Q: What is the target?

A: It is an ADF-H domain-containing protein from the brine shrimp Artemia franciscana. The binder is a 66-residue minibinder that meets it with two helices.

Q: The target sequence is MNVGFTVVDNCKIIFDQIKNGKMFRYVIYYIRNETAVEVEKTGERNASYDDFLKDLMVENGGEKECRYGVFDFQYTHHWQGTSETVLEKLILVGWCPGEARPKEKMLYASALDALKRFLGNHFQYIQATDYREASYETVEAKLNSMVRS

The starting binder is SSEGKTPAELADIRRRKQAEVLRKLEEAERVRERGKRTGNIEEARAEEKRLWRQAIKDFQDFLAAQ

Predicted complex (target, then binder):
Amino acid sequence: MNVGFTVVDNCKIIFDQIKNGKMFRYVIYYIRNETAVEVEKTGERNASYDDFLKDLMVENGGEKECRYGVFDFQYTHHWQGTSETVLEKLILVGWCPGEARPKEKMLYASALDALKRFLGNHFQYIQATDYREASYETVEAKLNSMVRS
Amino acid sequence: SSEGKTPAELADIRRRKQAEVLRKLEEAERVRERGKRTGNIEEARAEEKRLWRQAIKDFQDFLAAQ
């Protein structure tokens, strides 16, 4: 297990095109050769959250794998009374399905802080081990719980 | 803290921690597999998740202290 991870520069470039440039709505990152975090796939601005989850929840040969994903998440917050607002928040999802191999889980836990530091402090981190924990409803509830009334 | 330790000693400490965490994750996997065999799937998944969270938090706290 490597003690240091390289986050490839393209990871930040794509992240910035989600955050600032609005060119993409999401990105999936993976770890290559147990040493480097790289871009695996991107989603266009019109991509749905379900599109993101399909790309995040990878299976190879029937084996579930870990991934990281960034999504530009839009959600509704209900203020005092009946007023509503559409809020926008970048989320970083650490996808670590229960069926993934133990070494895979440890590998992605090892690289997480390097990725967070490289991307900067612009997102809400979401740890998910199954579909429910990554679902739109669960993420929306978490984000709404963090908004002060 | 790395204060007073050689690079080789730090690497060895990390390697031992990685092995410890891996064993804990493998235990969590065995709990899941036992639940599948015995039909206690929901209880086993809950226990696996608890063990996994403990092991991962322990590992990430270790890495942050490096």
């Amino acid at each position: 297990m490597n003690v240091g991870f390289t986050v490839v520069d393209n990871c930040k470039i794509i992240f910035d095109q989600i955050k600032n440039g609005k060119m993409f709505r999401y990105v999936i990152y993976y770890i290559r050769n147990e040493t480097a975090v790289e871009v695996e796939k991107t989603g266009e601005r019109n991509a749905s959250y379900d599109d993101f989850l399909k790309d995040l929840m990878v299976e190879n040969g029937g084996e579930k794998e870990c991934r990281y994903g960034v999504f530009d998440f839009q959600y509704t917050h209900h203020w005092q009374g009946t007023s509503e607002t559409v809020l926008e928040k970048l989320i970083l999802v650490g996808w670590c399905p229960g069926e993934a191999r133990p070494k895979e889980k440890m590998l992605y836990a090892s690289a997480l802080d390097a990725l967070k530091r490289f991307l900067g402090n612009h997102f809400q981190y979401i740890q998910a081990t199954d579909y429910r924990e990554a679902s739109y409803e669960t993420v929306e509830a978490k984000l709404n719980s963090m908004v002060r009334s | 803290s790395s204060e007073g330790k050689t690079p080789a000693e730090l690497a060895d400490i990390r390697r031992r921690k990685q092995a410890e965490v891996l064993r804990k994750l493998e235990e969590a996997e065995r709990v899941r597999e036992r639940g599948k065999r015995t039909g206690n799937i929901e209880e086993a998944r809950a226990e696996e998740k608890r063990l996994w969270r403990q092991a991962i938090k322990d590992f990430q706290d270790f890495l942050a202290a490096q």

Where is the site?

A: It centres on a helical stretch of the target carrying P102, K105, M106, A109 and S110. Nearby lie the target's N-terminus, C96, and a patch running from Q127 to E133. All structures and outcomes here are computed, not measured.

Q: Is predicted binding lower or higher after W52D?

A: Higher, and the replacement is kept. The tryptophan, in the binder's second helix, lies against target C96, Q127 and T129. Aspartate gives up those contacts and forms a salt bridge with target K105, while binder R32 eases away from target G98 and E99. Pairing with the lysine seems to be worth more than the ring's bulk.

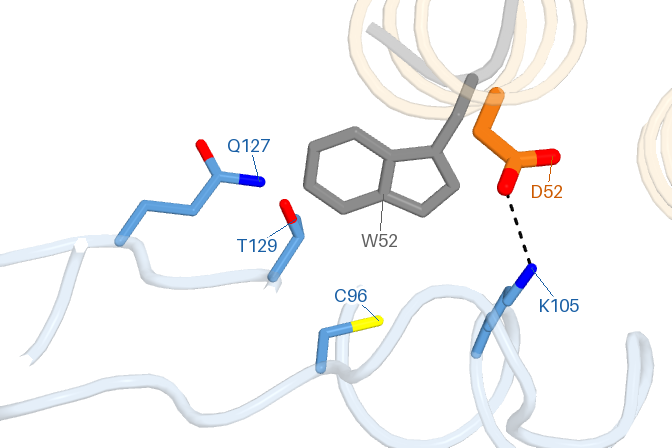
W52D, with the old side chain gray, the new one orange, and target C96, K105, Q127 and T129 blue. Dashes in these pictures mark polar contacts in a single prediction; the text counts only contacts that most of the models share.

Q: Relative to the best design so far, is the D12E/V21L/A44G mutant predicted to be tighter or looser?

A: Tighter, so all three replacements carry forward. Binder positions 12 and 44 make no lasting target contact before or after. Position 21, in the first helix, stays against target M106, where the longer leucine may fit better. Binder R14 also gains a hydrogen bond to the target's S110 backbone and a salt bridge with D113, and binder R15 reaches target M1. No single replacement can take the credit.

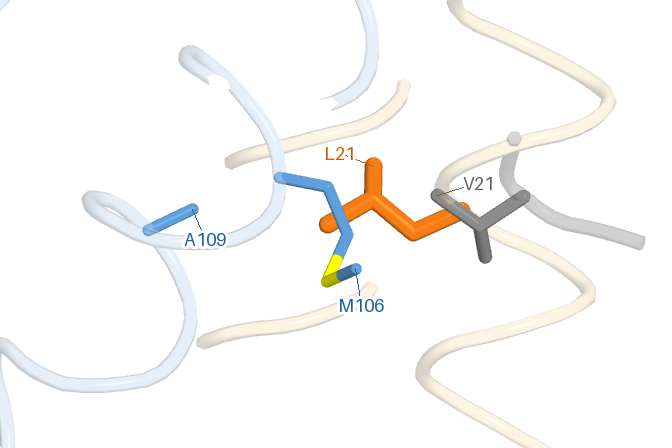
V21L beside target M106 and A109.

Q: What is the expected effect of E26L on affinity?

A: Nothing discernible, so it is not kept. Glutamate and leucine both rest against target P102, which suggests that this contact does not depend on charge.

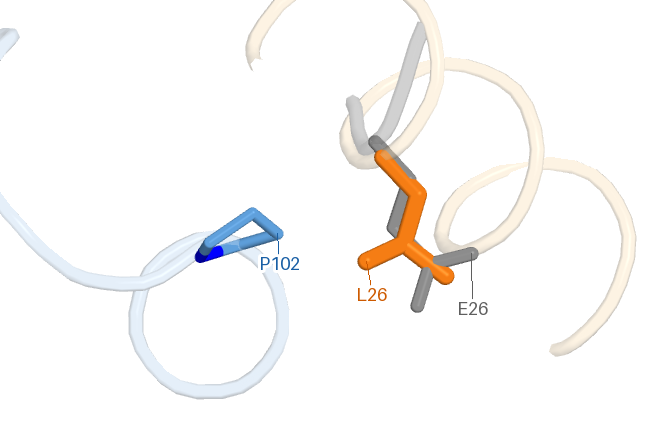
E26L beside target P102.

Q: Does L21P make the binder bind better in the model?

A: No, predicted binding is far worse. Proline only grazes target M106, and binder R14 and R15 lose their recently gained contacts. Lacking a backbone amide hydrogen, proline probably distorts the first helix as well as removing leucine's nonpolar contact.

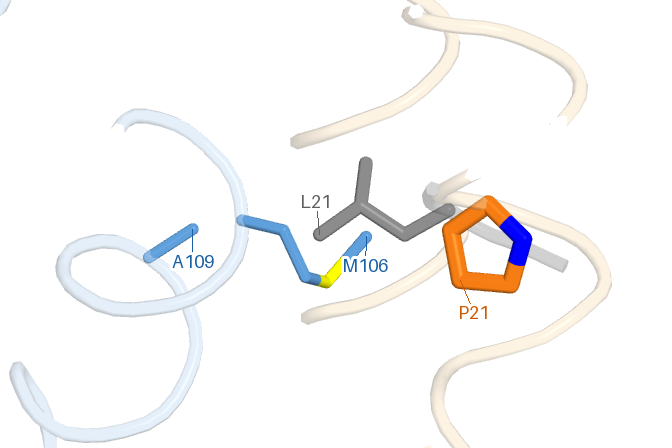
L21P beside target M106 and A109.

Q: Is computed binding lower or higher after L21Y/E48D/D52Y?

A: Much lower. Binder Y21 touches target M106 and A109, but the salt bridges to target K105 disappear: D48 hardly reaches it, and Y52 lies against target C96 and T129 instead. Leaving the lysine unpaired is a plausible cause, though crowding at position 21 could contribute.

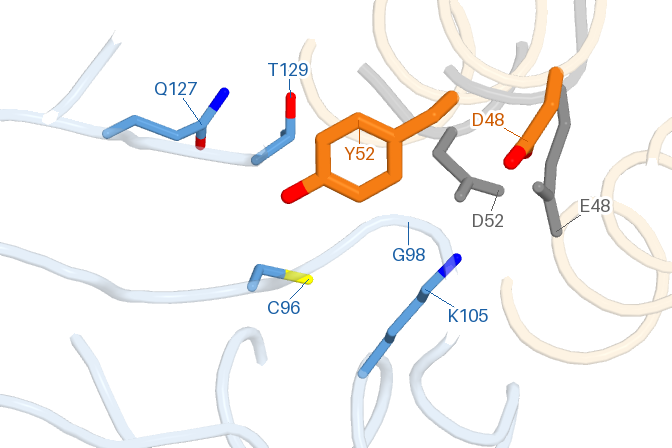
D52Y and E48D, with target C96, G98, K105, Q127 and T129.

Q: Is L21I/L22A/Q60L a tighter or looser binder in the prediction?

A: Far looser. Binder L22 covers target P102, K103 and M106, while alanine is too short to do more than brush the patch. Binder I21 still meets target M106 and L60 gains target A109. Thinner nonpolar cover may explain the drop, but isoleucine's branching near the backbone could also matter.

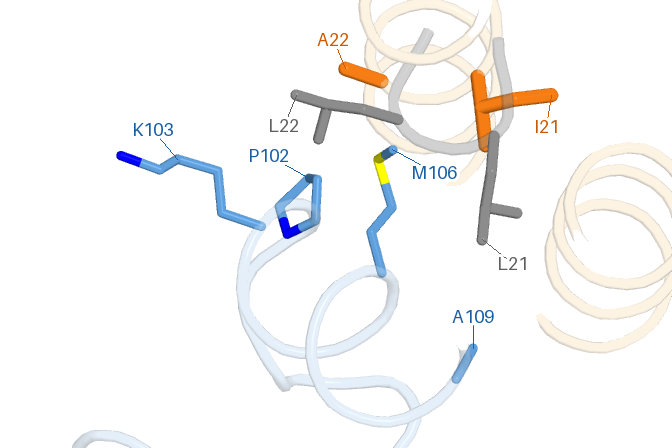
L22A and L21I, with target P102, K103, M106 and A109.

Q: How is R14K/E26A/Q60S expected to affect affinity?

A: It has no discernible effect, and the best design so far stands. Binder K14 rests on target V3, giving up arginine's bonds to S110 and D113. Binder A26 still touches target P102, and S60 loses only a glancing contact. The arginine's bonds appear dispensable.

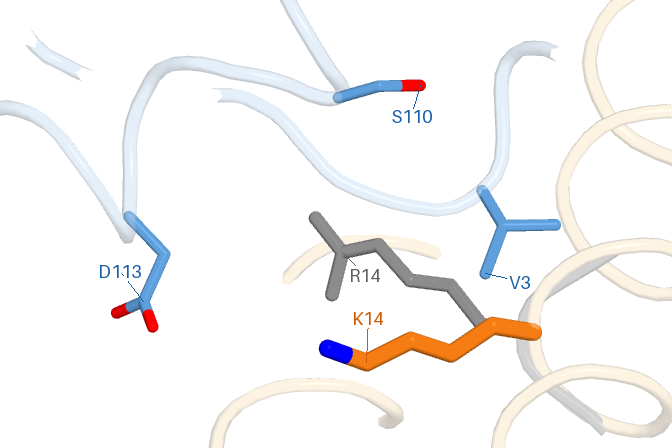
R14K, with target V3, S110 and D113.

Q: Does L21I/E26K/R32I improve predicted binding?

A: No, it is much worse. Binder I21 and K26 keep their contacts with target M106 and P102, and R32 has only a faint touch on target G98 to lose. Binder Q18 slips off target S110, and R14 and R15 lose contacts too. Isoleucine may shift the helix, or the new lysine may disfavor a region containing target K103, but the contacts do not settle it.

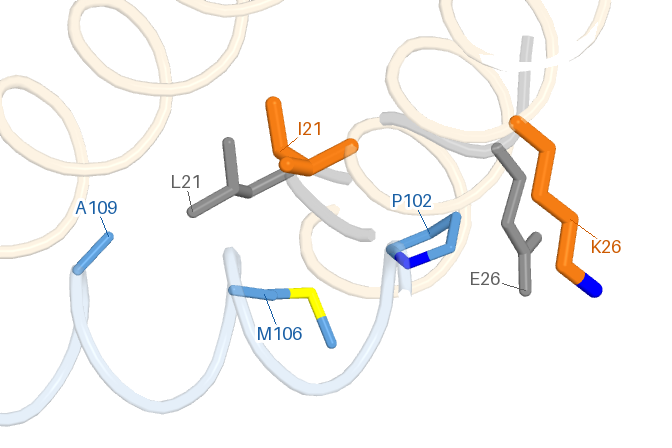
L21I and E26K, with target P102, M106 and A109.

Q: Is modelled binding lower or higher after R15L?

A: Neither, it is essentially the same, and arginine stays. Leucine keeps the contact with target M1 and adds V3. Extra nonpolar contact at the target's N-terminus seems to bring little, perhaps because chain ends tend to be mobile.

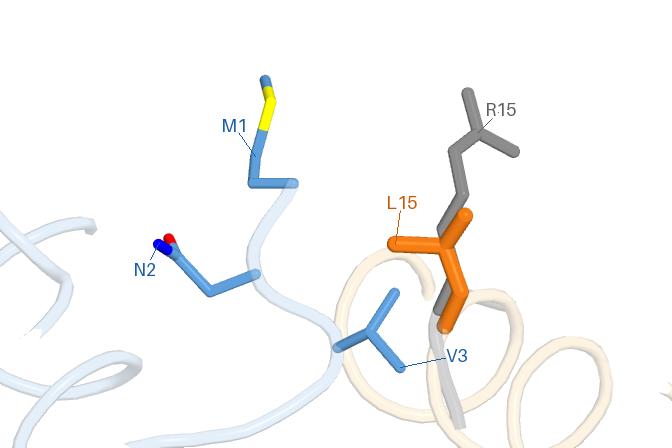
R15L, with target M1, N2 and V3.

Q: Is A11M/K49Q/I56A predicted to be tighter or looser than the best design so far?

A: Much looser. Binder M11 gains target V3, but position 49 trades its salt bridge with target D130 for hydrogen bonds to T129 and E133. Binder A56 no longer reaches target A109 as isoleucine does. Either the lost charge pair or the lost nonpolar contact could weaken the second helix's hold.

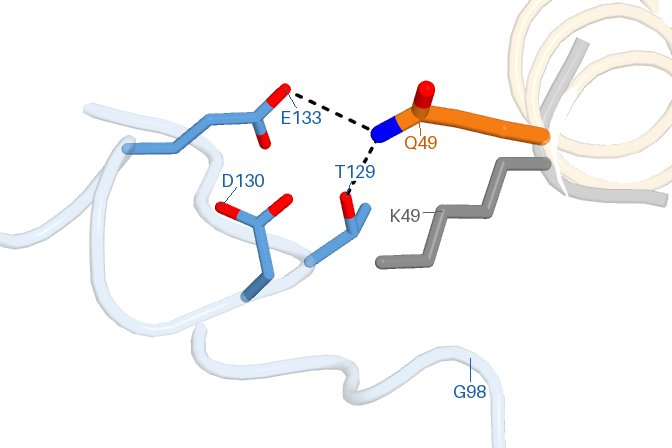
K49Q, with target G98, T129, D130 and E133.

Q: What does F59Q do to computed affinity?

A: Nothing discernible, so phenylalanine stays. The ring lies against target S110, and glutamine hydrogen-bonds to that serine instead. Binder Q60 and L63 pick up target contacts while R14 loses its bonds to target S110 and D113, so gains and losses may cancel.

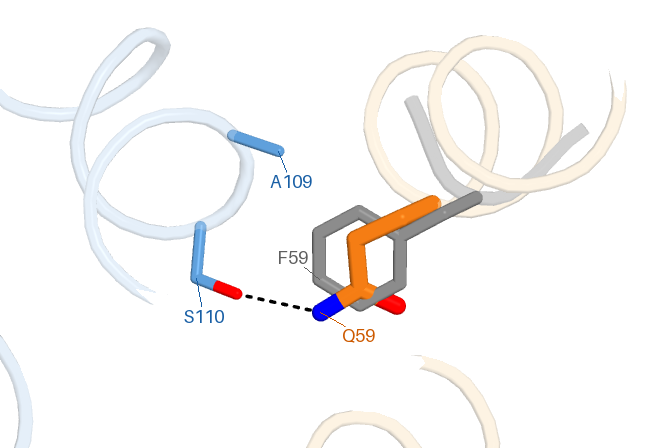
F59Q beside target A109 and S110.

Q: Does L21K/I56V/L63S make predicted binding better?

A: No, it is far worse, and the model cannot place the binder reliably, so the new contacts are unknown. The replacements put a charge where leucine meets target M106, shorten the side chain facing target A109, and alter a position that only skims target D113. Lysine beside the nonpolar methionine is a likely liability.

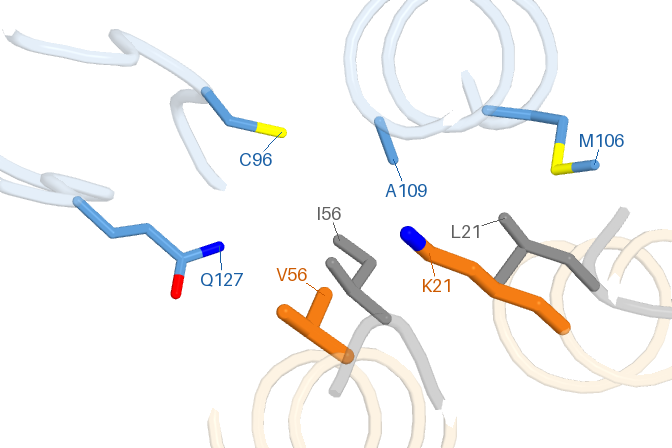
L21K and I56V, with target C96, M106, A109 and Q127.

Q: Is expected binding lower or higher after L21V/G44A/D52W?

A: Much lower. This restores the starting binder except for E12. Binder V21 still touches target M106, and A44 stays off the target. Binder W52 spreads over target C96, K105, Q127 and T129 but cannot form a salt bridge. Again, broad contact appears a poor substitute for charge pairing, although the shorter valine may share the blame.

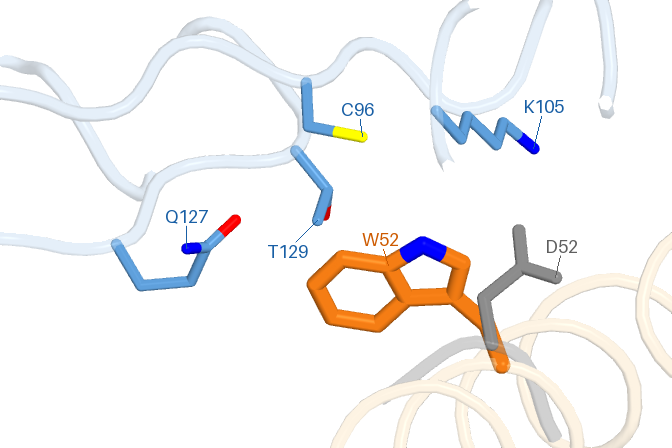
D52W, with target C96, K105, Q127 and T129.

Q: Does the model make E48A tighter or looser?

A: Neither, predicted affinity matches the best design so far, which is retained. Alanine loses glutamate's salt bridge with target K105, and binder R32 moves against target G98, near the like-charged lysine. Binder D52 remains, and is probably partner enough for K105.

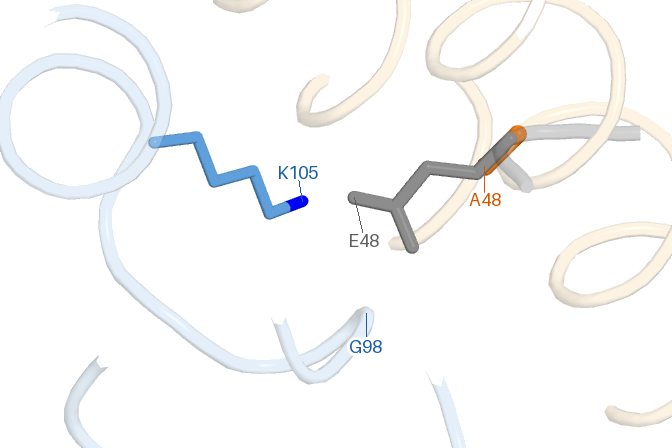
E48A, with target G98 and K105.

Q: What is the predicted effect of L22M/L25R/R32H?

A: Affinity decreases sharply, and no trustworthy bound arrangement emerges. In the best design so far, binder L22 and L25 together cover target P102 and M106, with L25 also against K105, while R32 is marginal. Arginine at 25 would bring positive charge to a nonpolar patch beside a lysine. That is a likely cause, though it is not tested alone.

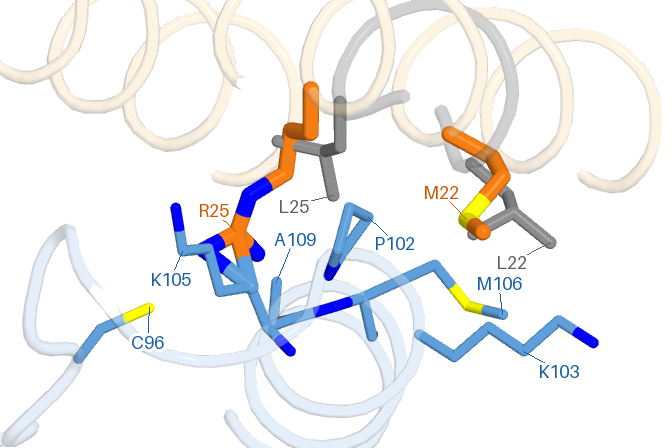
L22M and L25R, with target P102, K103, K105 and M106.

Q: Does R14M/R15K/E48D improve binding in the prediction?

A: No, it stays about the same, and the mutant is not adopted. Binder M14 swaps the bonds to target S110 and D113 for contact with M1, which binder K15 leaves. Binder D48 keeps the salt bridge to target K105. Elsewhere, binder Q18 hydrogen-bonds to target S110 and L22 slips off target M106. The interface seems able to absorb these small rearrangements.

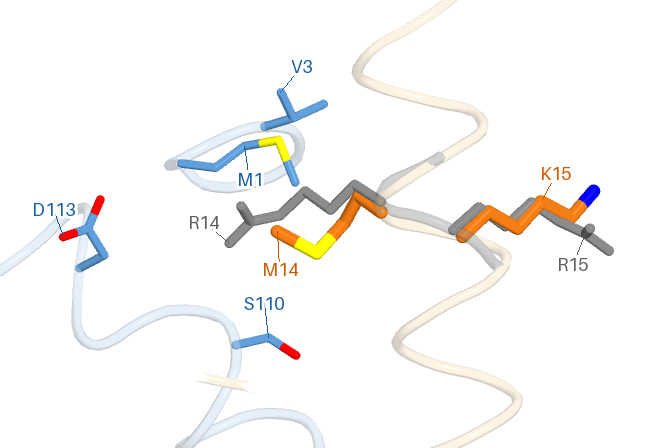
R14M and R15K, with target M1, V3, S110 and D113.

Q: Is computed binding lower or higher after L21Y/R32K/I56V?

A: Far lower, with the binder's placement too uncertain to read contacts. Tyrosine may be too bulky against target M106, and valine may fall short of target A109. Binder R32 scarcely meets the target, so its conservative replacement is a less likely cause.

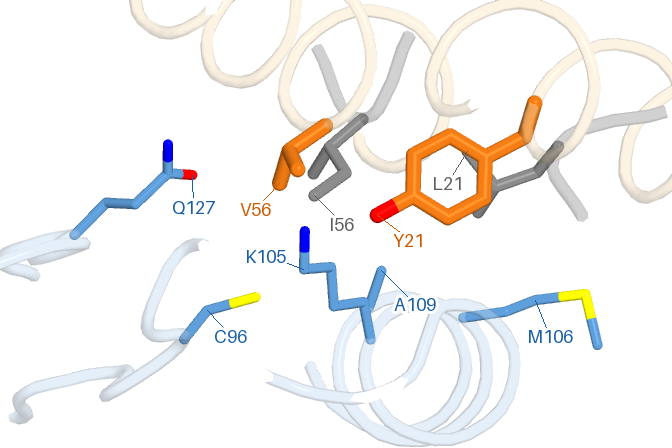
L21Y and I56V, with target C96, K105, M106, A109 and Q127.

Q: Which design is best overall?

A: The one carrying D12E/V21L/A44G/W52D. It is predicted to bind far better than the start, with a confidently modelled interface.

Its sequence is SSEGKTPAELAEIRRRKQAELLRKLEEAERVRERGKRTGNIEEGRAEEKRLDRQAIKDFQDFLAAQ

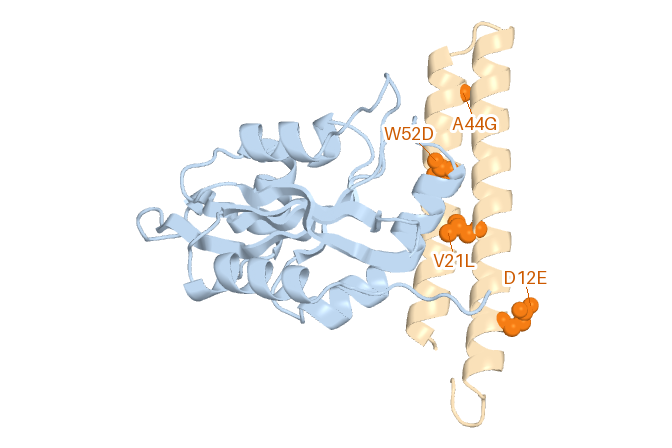
The final complex, with the target pale blue, the binder pale orange, and side chains that differ from the start as orange spheres.

Q: What does this target want from a binder?

A: The predictions favor nonpolar cover over target P102 and M106, supplied by leucines at binder positions 21, 22 and 25. Every mutant that gives up L21 fares much worse, although only proline is tested alone. On the second helix, they favor aspartate at 52 to pair with target K105. Binder I56 against target A109 and K49 opposite target D130 also look worth keeping, on evidence from combined replacements.

Binder positions 14, 15, 26, 48 and 59 tolerate some replacements without predicted gain. The predictions argue against proline at 21 and tryptophan at 52 and, less directly, against tyrosine at either position, positive charge at 21 or 25, and shorter side chains at 22 or 56.